Biochemist: The target is the Activator of Hsp90 ATPase homolog 1-like protein from Nocardioides: MSAPDAPLQHAVDVACDPGRAFEVFTDLGSWWDPASTPDPEAFAGPEVVPGVDGEVVLLVGGERRPLGRVTTWEPGVRYAQTYRPHWWQPTDAHPTWLDVAFTAEGGVCLVEFRHGGWDATNLHLRERCSDWPDLLGRFARACVG

The starting antibody Fv, numbered sequentially along each chain, is: VH: QVQLQESGPGLVKPSETLSLTCTVSGFSDRLLLLHWVRQAPGKGLEWLGVIFAGGVTFYNTPFTSRLTISVDTSKNQFSLKLSSVTAADTAVYYCARFSLVLAHHWGQGTLVTVSS VL: EIVLTQSPDFQSVTPKEKVTITCRASQSVDSFLHWYQQKPDQSPKLLIKHASELVSGIPSRFSGSGSGTDFTLTINSLEAEDAATYYCQQSKNFPYTFGQGTKLEIK

A model of the two together, with the target as the first chain:
Amino acid sequence: MSAPDAPLQHAVDVACDPGRAFEVFTDLGSWWDPASTPDPEAFAGPEVVPGVDGEVVLLVGGERRPLGRVTTWEPGVRYAQTYRPHWWQPTDAHPTWLDVAFTAEGGVCLVEFRHGGWDATNLHLRERCSDWPDLLGRFARACVG
Amino acid sequence: QVQLQESGPGLVKPSETLSLTCTVSGFSDRLLLLHWVRQAPGKGLEWLGVIFAGGVTFYNTPFTSRLTISVDTSKNQFSLKLSSVTAADTAVYYCARFSLVLAHHWGQGTLVTVSS
Amino acid sequence: EIVLTQSPDFQSVTPKEKVTITCRASQSVDSFLHWYQQKPDQSPKLLIKHASELVSGIPSRFSGSGSGTDFTLTINSLEAEDAATYYCQQSKNFPYTFGQGTKLEIK
């Protein structure tokens, strides 16, 4: 059994090599679901500036809103970022983190996804992050083409 | 612990559709990739196809026109349908999960006989 | 499609002997070659993954070697319970494929 503040964990197999999986994952806008934002009609997708300290932003109504910052950039191996969507309340809730590992399994890549960094300021948001399985399904579909 | 259980009719008439379900229990937070494999009596193992998270499928070449693999994620159920069956499709059918990082799991298998 | 050819198809062996089964792939599968044991009326059981990694709970008398196109499963001191059919399987490319099988019987 997981502790109530433990990282959310998901794993998905994708039909590509780890290098391709990393490229698709970090092209967040290509697979992110607009319905996973409070303003789906104004959504234009997240963007990642490649490399450690790269900005991760959400494009909403022509504006760039902070989503996080890249903390690990290892193509085909591992990606990590801080994660704090601009709509999270209270405004001083601490950022969480995403950590993604890529492992070759032949014709398949195993992608292990974790969402952690839960503390007293943001723990109430953890139960609202139930969309990851659906989002990772979209990611897996994007890996094929 | 993940467990796989095949179910479906054991007898199918020629020219009809063979339909099987694989129910997954002991679910983890991992989105499942599921394979189907069959074995005709006294013969070797034959890989049929796979379904990925998000519904993407790959089928072995001889089966591309007759085979459909699908998933109902709300029920953790995977389905196999093989149309236009003949006696050559008589086999034990397995659902399986192959993972080199995690564990391999096979169902117990279910015999499907194609006969008038 | 990657064809896997096992040798031999059948072998009658004496307990305590060393048994070697080979698997040759029609093109490189790197180390994505796995070995299964199947006893009558049972599901296949994974013995070796990634050419040479012994699966937890499998007796140490089993070992695997090779890479690329030529692979070997070895049973160093055969026991009566090892009578079974053995399959190699590749996971490098879809479609996944199995060798035709090697049946071992005990004399």

Structural biologist: Every structure and effect we discuss is a computed prediction rather than a measurement.

Biochemist: What happens with heavy-chain Arg30Tyr + Leu31Ile and light-chain Lys92Tyr?

Structural biologist: The combination is predicted to be deleterious, so the starting design remains the incumbent. Heavy-chain Leu31, in CDR-H1, originally rests against the target's hydrophobic Val12, Pro133 and Leu136, while its neighbour Arg30 has no consistent partner. Light-chain Lys92 hydrogen-bonds to target Gly107. The variant cannot be placed reliably on the target, and no single substitution can be blamed.

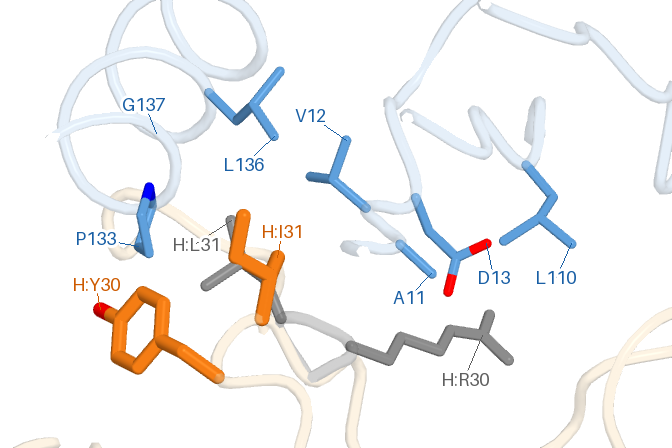
Heavy-chain Arg30Tyr + Leu31Ile, with old side chains gray, new ones orange, and target residues including Val12, Pro133 and Leu136 blue. In every panel, a dashed line is a polar contact in that particular model; a bond that most other predictions lack is treated as absent in the text.

Biochemist: What about light-chain Lys92Asn, in CDR-L3?

Structural biologist: That gives a better predicted binder, which becomes the incumbent. Both residues make the same backbone-to-backbone hydrogen bond with target Gly107. The side chain becomes shorter and loses its charge, but the contacts don't explain the gain.

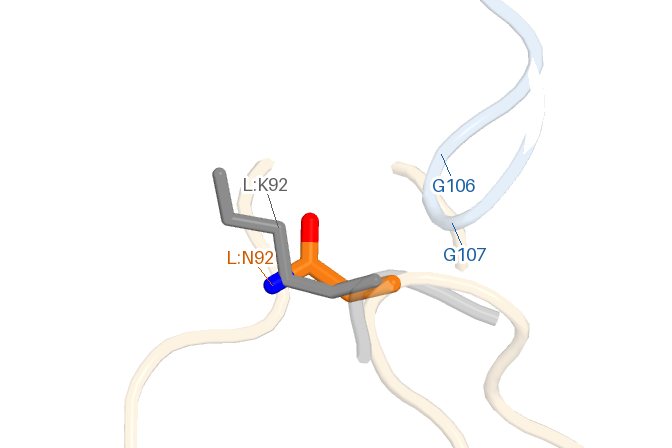
Light-chain Lys92Asn beside target Gly106 and Gly107.

Biochemist: How does heavy-chain Leu33Ser + Phe58Lys fare?

Structural biologist: It is predicted to be strongly beneficial, and both substitutions carry forward. In CDR-H1, Leu33 presses a nonpolar side chain against target Asp13, whereas serine makes hydrogen bonds to it, including through the backbone. A small hydroxyl group plausibly suits that carboxylate better. Heavy-chain Leu32 also settles against target Ala11 and Val12, although CDR-H3 gives up a hydrogen bond to target Glu105 and contact with Thr103. In CDR-H2, Lys58 only grazes target Ala15, where the phenylalanine packs. Serine looks the likelier contributor, but this round doesn't separate the two.

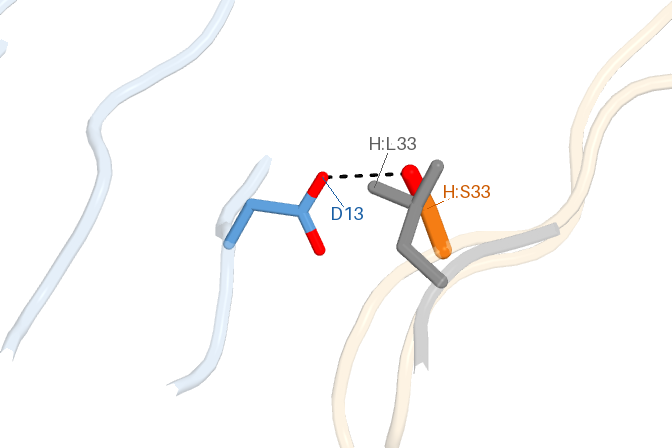
Heavy-chain Leu33Ser beside target Asp13.

Biochemist: And heavy-chain Phe52Leu, in CDR-H2?

Structural biologist: This is a much poorer predicted binder, so the incumbent stays. Phenylalanine spans target Asp13, Val14, Ala15 and Val108, while leucine misses Val14. Heavy-chain Gly54 loses its hydrogen bond to target Arg141, and heavy-chain Leu32 and Leu102 lose packing, despite new contacts with target Asp13 elsewhere. I infer that the broad aromatic ring seats the loop in a way leucine cannot.

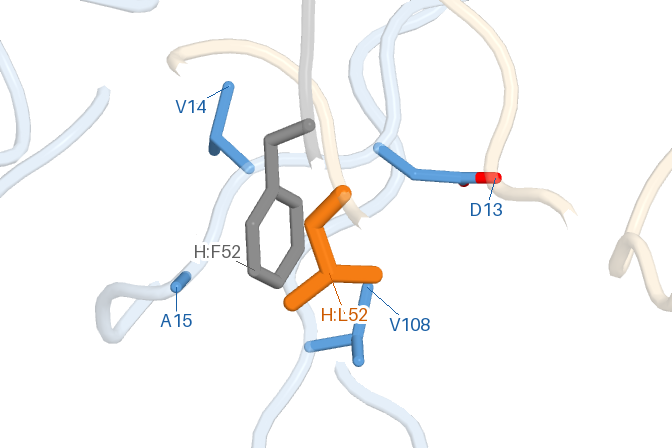
Heavy-chain Phe52Leu with target Asp13, Val14, Ala15 and Val108.

Biochemist: What does heavy-chain Arg30His do?

Structural biologist: It is predicted to be neutral and isn't kept. Histidine lies against target Ala11, where arginine has no stable contact. An added contact evidently need not improve a design.

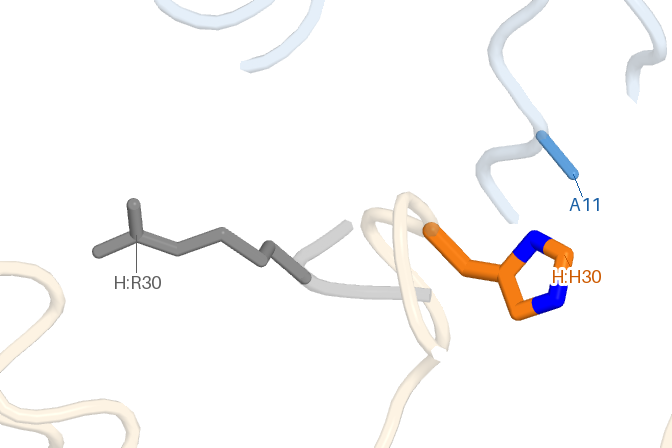
Heavy-chain Arg30His near target Ala11.

Biochemist: How about heavy-chain Phe98Leu + Ser99Leu with light-chain Phe32Tyr?

Structural biologist: Together they are predicted to be beneficial, giving a new incumbent. The clearest difference is in CDR-H3: Ser99 just brushes target Leu110, whereas Leu99 packs against it and also against Asp13 and Glu105, probably filling space that serine leaves empty. Neither residue at heavy-chain 98 engages the target consistently, and either ring at light-chain 32, in CDR-L1, lies against target Glu105 and Gly106. The contacts point to Leu99, but the credit belongs to the set.

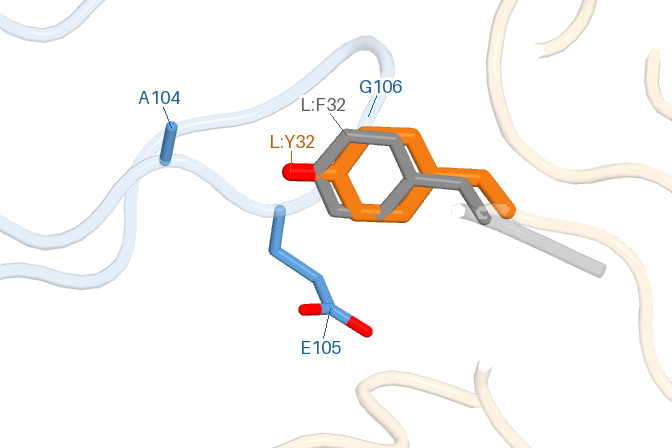
Light-chain Phe32Tyr with target Ala104, Glu105 and Gly106.

Biochemist: What comes of light-chain Tyr96Asn?

Structural biologist: The predicted effect is neutral, and tyrosine stays. This CDR-L3 residue only skims target Val108, and asparagine has no lasting contact, which suggests a peripheral position. Heavy-chain Val101 also loses its hydrogen bond to target Glu105 and its contact with Leu110, at no evident cost.

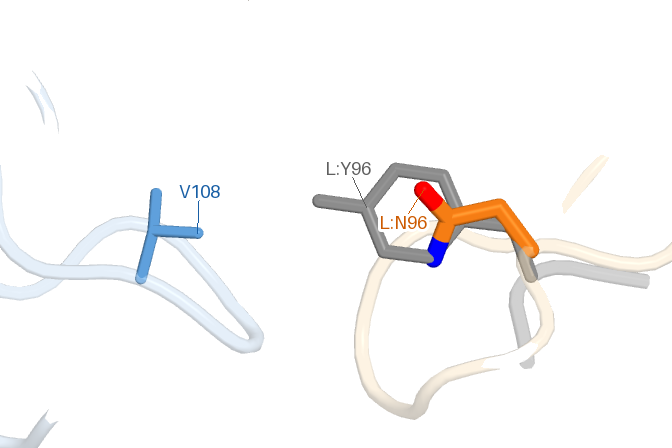
Light-chain Tyr96Asn near target Val108.

Biochemist: And heavy-chain Phe52Leu on the present incumbent?

Structural biologist: Again it is predicted to be strongly deleterious, and it is dropped. Of the phenylalanine's target partners, leucine now keeps only Ala15. Heavy-chain Val56 comes away from target Arg141, and heavy-chain Val101 loses its hydrogen bond. A new salt bridge between heavy-chain Arg30 and target Asp134 doesn't compensate. The same result in two backgrounds strengthens the case for the ring.

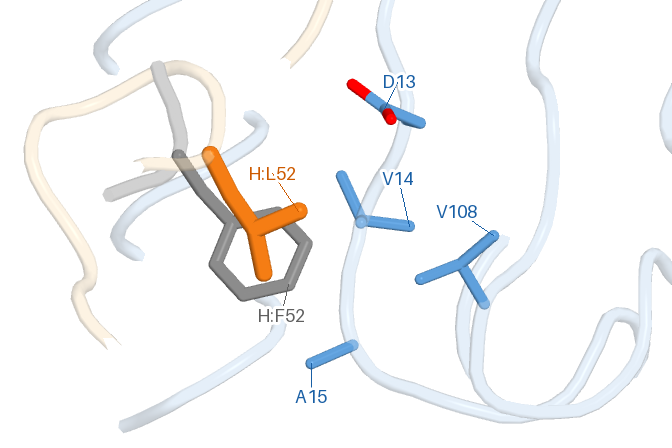
Heavy-chain Phe52Leu beside target Asp13, Val14, Ala15 and Val108.

Biochemist: What about heavy-chain Leu99Ile with light-chain Ser91Asp?

Structural biologist: The pair is predicted to be neutral, leaving the incumbent in place. Isoleucine covers the same target residues as leucine, so either aliphatic shape seems to fit. In CDR-L3, Asp91 trades serine's backbone hydrogen bond with target Gly107 for packing against Glu105, bringing two negative charges close. That looks unfavorable, yet no net penalty appears for the pair.

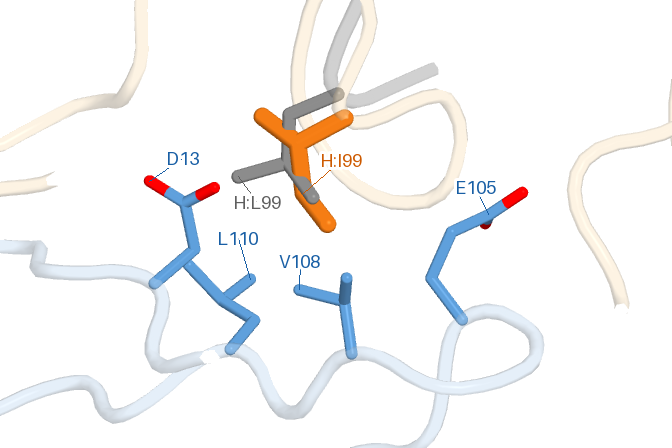
Heavy-chain Leu99Ile with target Asp13, Glu105, Val108 and Leu110.

Biochemist: How do heavy-chain Asp29Thr + Ser33Arg and light-chain Ser91Tyr turn out?

Structural biologist: They make a much poorer predicted binder, and none is retained. In the incumbent, heavy-chain Asp29 grazes target Ala11, heavy-chain Ser33 hydrogen-bonds to target Asp13, and light-chain Ser91 bonds to target Gly107. The variant has no trustworthy bound arrangement. Arginine might seem a natural partner for aspartate, but large residues may not fit where those serines sit. That is only an inference from a combined change.

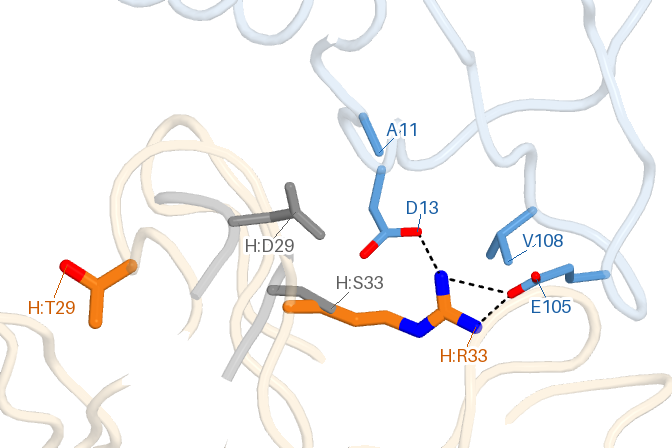
Heavy-chain Asp29Thr + Ser33Arg with target Ala11, Asp13, Glu105 and Val108.

Biochemist: And heavy-chain Val56Trp + Leu99Tyr + Leu100Phe?

Structural biologist: This set is predicted to be deleterious, so the incumbent holds. Trp56 keeps valine's contact with target Val144 but exchanges Arg141 for Ala15. Tyr99 merely brushes target Asp13, giving up leucine's packing, while Phe100 meets target Glu105 more fully than Leu100 does. Heavy-chain Val101 and light-chain Ser91 both lose their backbone hydrogen bonds, though the serine finds a new bond to target Glu105. The larger rings may disturb the fit of neighbouring loops.

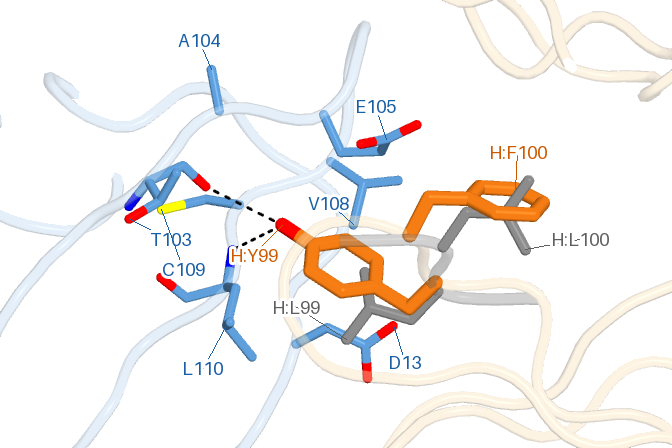
Heavy-chain Leu99Tyr + Leu100Phe with target residues including Asp13, Glu105 and Leu110.

Biochemist: What does light-chain Asn92Lys, restoring the starting residue, do?

Structural biologist: It is predicted to be neutral, so asparagine remains. The backbone bond to target Gly107 persists. Light-chain Tyr32 gains a hydrogen bond to target Gly106, while heavy-chain Val101 leaves target Leu110. Asparagine's earlier advantage apparently depends on the surrounding sequence.

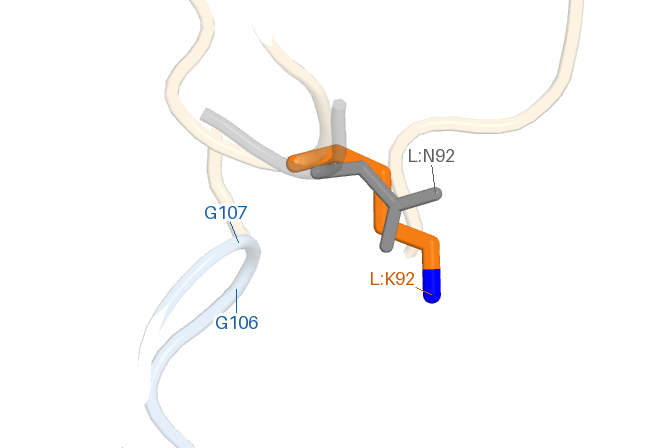
Light-chain Asn92Lys beside target Gly106 and Gly107.

Biochemist: And the reversion light-chain Tyr32Phe?

Structural biologist: Predicted binding is essentially unchanged, and the incumbent keeps tyrosine. Both rings cover target Glu105 and Gly106, so the hydroxyl seems dispensable. This suggests that the gain in the round introducing Tyr32 comes from heavy-chain Phe98Leu + Ser99Leu.

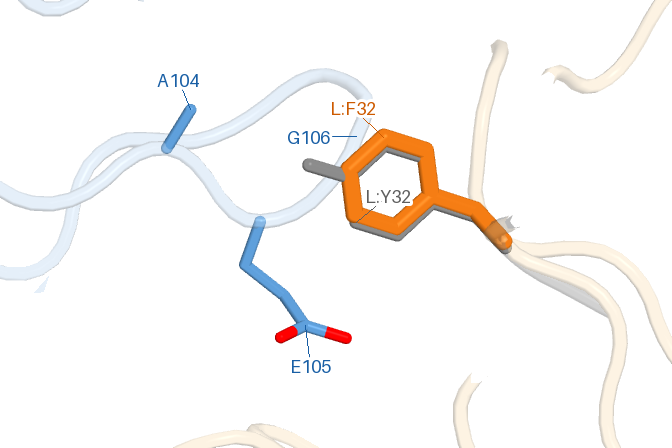
Light-chain Tyr32Phe with target Ala104, Glu105 and Gly106.

Biochemist: What happens with heavy-chain Leu31Tyr + Val101Tyr and light-chain Tyr96Thr?

Structural biologist: They are predicted to be strongly deleterious and are discarded. Heavy-chain Leu31 normally nestles among target His10, Val12, Pro133 and Leu136, and heavy-chain Val101 lies against target Glu105 and Leu110. The variant's placement is too uncertain to describe new contacts. Since light-chain 96 tolerates asparagine, I suspect the bulky new tyrosines, though neither is isolated.

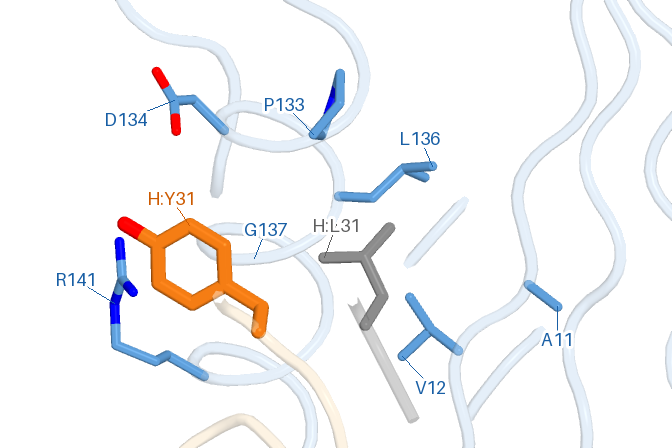
Heavy-chain Leu31Tyr with target residues including Val12, Pro133 and Leu136.

Biochemist: How about heavy-chain Leu31Arg + Leu102His with light-chain Phe94Ser?

Structural biologist: The result is a far poorer predicted binder, so the incumbent stands. Arg31 touches target Val12 and Gly137 but abandons the rest of leucine's patch. His102 loses leucine's hold on target Leu110. Light-chain Ser94 only skims target Gly106, whereas phenylalanine covers Gly107 and Val108. The antibody shifts on the target, and heavy-chain Phe52 loses some packing. Making several hydrophobic contact residues polar at once probably removes too much support.

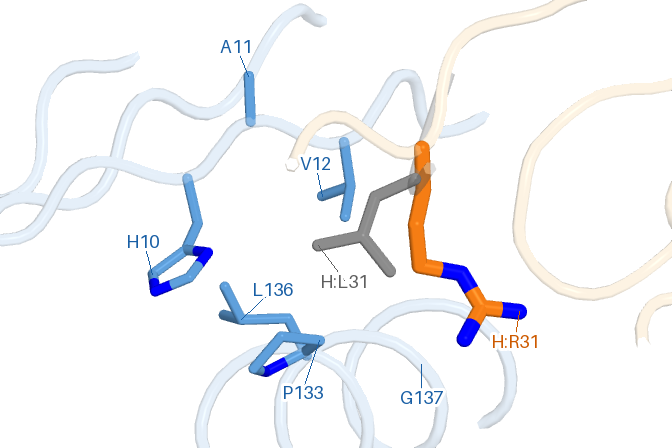
Heavy-chain Leu31Arg with target residues including Val12, Pro133, Leu136 and Gly137.

Biochemist: And heavy-chain Ala53Pro + Val101Arg + Ala103Gly?

Structural biologist: That combination is predicted to be deleterious and isn't adopted. Arg101 forms a salt bridge with target Glu105 and lies against Thr103 and Leu110, but lacks valine's backbone hydrogen bond. Pro53 packs against target Val12 in place of alanine's several glancing contacts, and heavy-chain Val56 loses target Arg141. Heavy-chain 103 has no steady partner either way. Proline and glycine may alter loop shape or flexibility, so the salt bridge can't be judged alone.

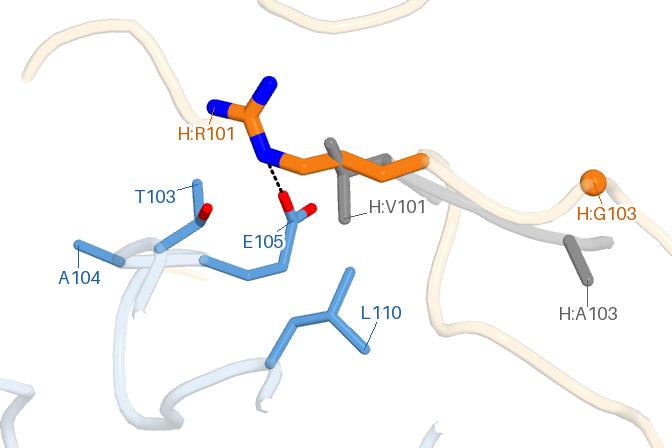
Heavy-chain Val101Arg + Ala103Gly with target Thr103, Ala104, Glu105 and Leu110.

Biochemist: Which design is best overall?

Structural biologist: The incumbent carrying heavy-chain Leu33Ser + Phe58Lys + Phe98Leu + Ser99Leu and light-chain Phe32Tyr + Lys92Asn. It is a much better predicted binder than the start, with a confidently modelled interface. Its sequence is: VH: QVQLQESGPGLVKPSETLSLTCTVSGFSDRLLSLHWVRQAPGKGLEWLGVIFAGGVTKYNTPFTSRLTISVDTSKNQFSLKLSSVTAADTAVYYCARLLLVLAHHWGQGTLVTVSS VL: EIVLTQSPDFQSVTPKEKVTITCRASQSVDSYLHWYQQKPDQSPKLLIKHASELVSGIPSRFSGSGSGTDFTLTINSLEAEDAATYYCQQSNNFPYTFGQGTKLEIK

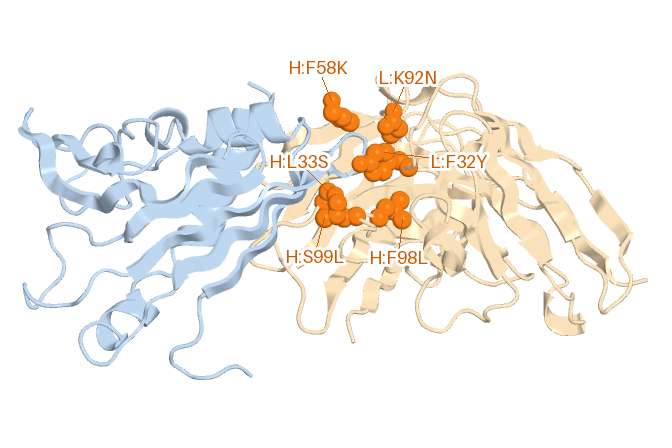
The whole final complex, with the target pale blue, the binder pale orange, and side chains that differ from the start as orange spheres.

Biochemist: So what does this target want from a binder?

Structural biologist: On the heavy chain, the predictions most clearly favor phenylalanine at 52, spanning target Asp13 to Ala15 and Val108. From combined changes, they also favor a small hydrogen-bonding residue at 33 facing target Asp13, leucine at 31 on the hydrophobic patch around target Val12, and leucine or isoleucine at 99. Aliphatic residues at 101 and 102 cover target Leu110, while heavy-chain Gly54 and Val56 meet the target helix at Arg141.

On the light chain, the favored designs have phenylalanine or tyrosine at 32 over target Glu105 and Gly106, backbone hydrogen bonds from 91 and 92 to target Gly107, and phenylalanine at 94 against target Val108. Light-chain 91, 92 and 96 and heavy-chain 30 allow some variation.

The predictions argue against leucine at heavy-chain 52. With less certainty about individual culprits, they also disfavor combinations that put bulky residues at heavy-chain 31, 33, 99 or 101, or that replace the hydrophobic contact residues with polar ones.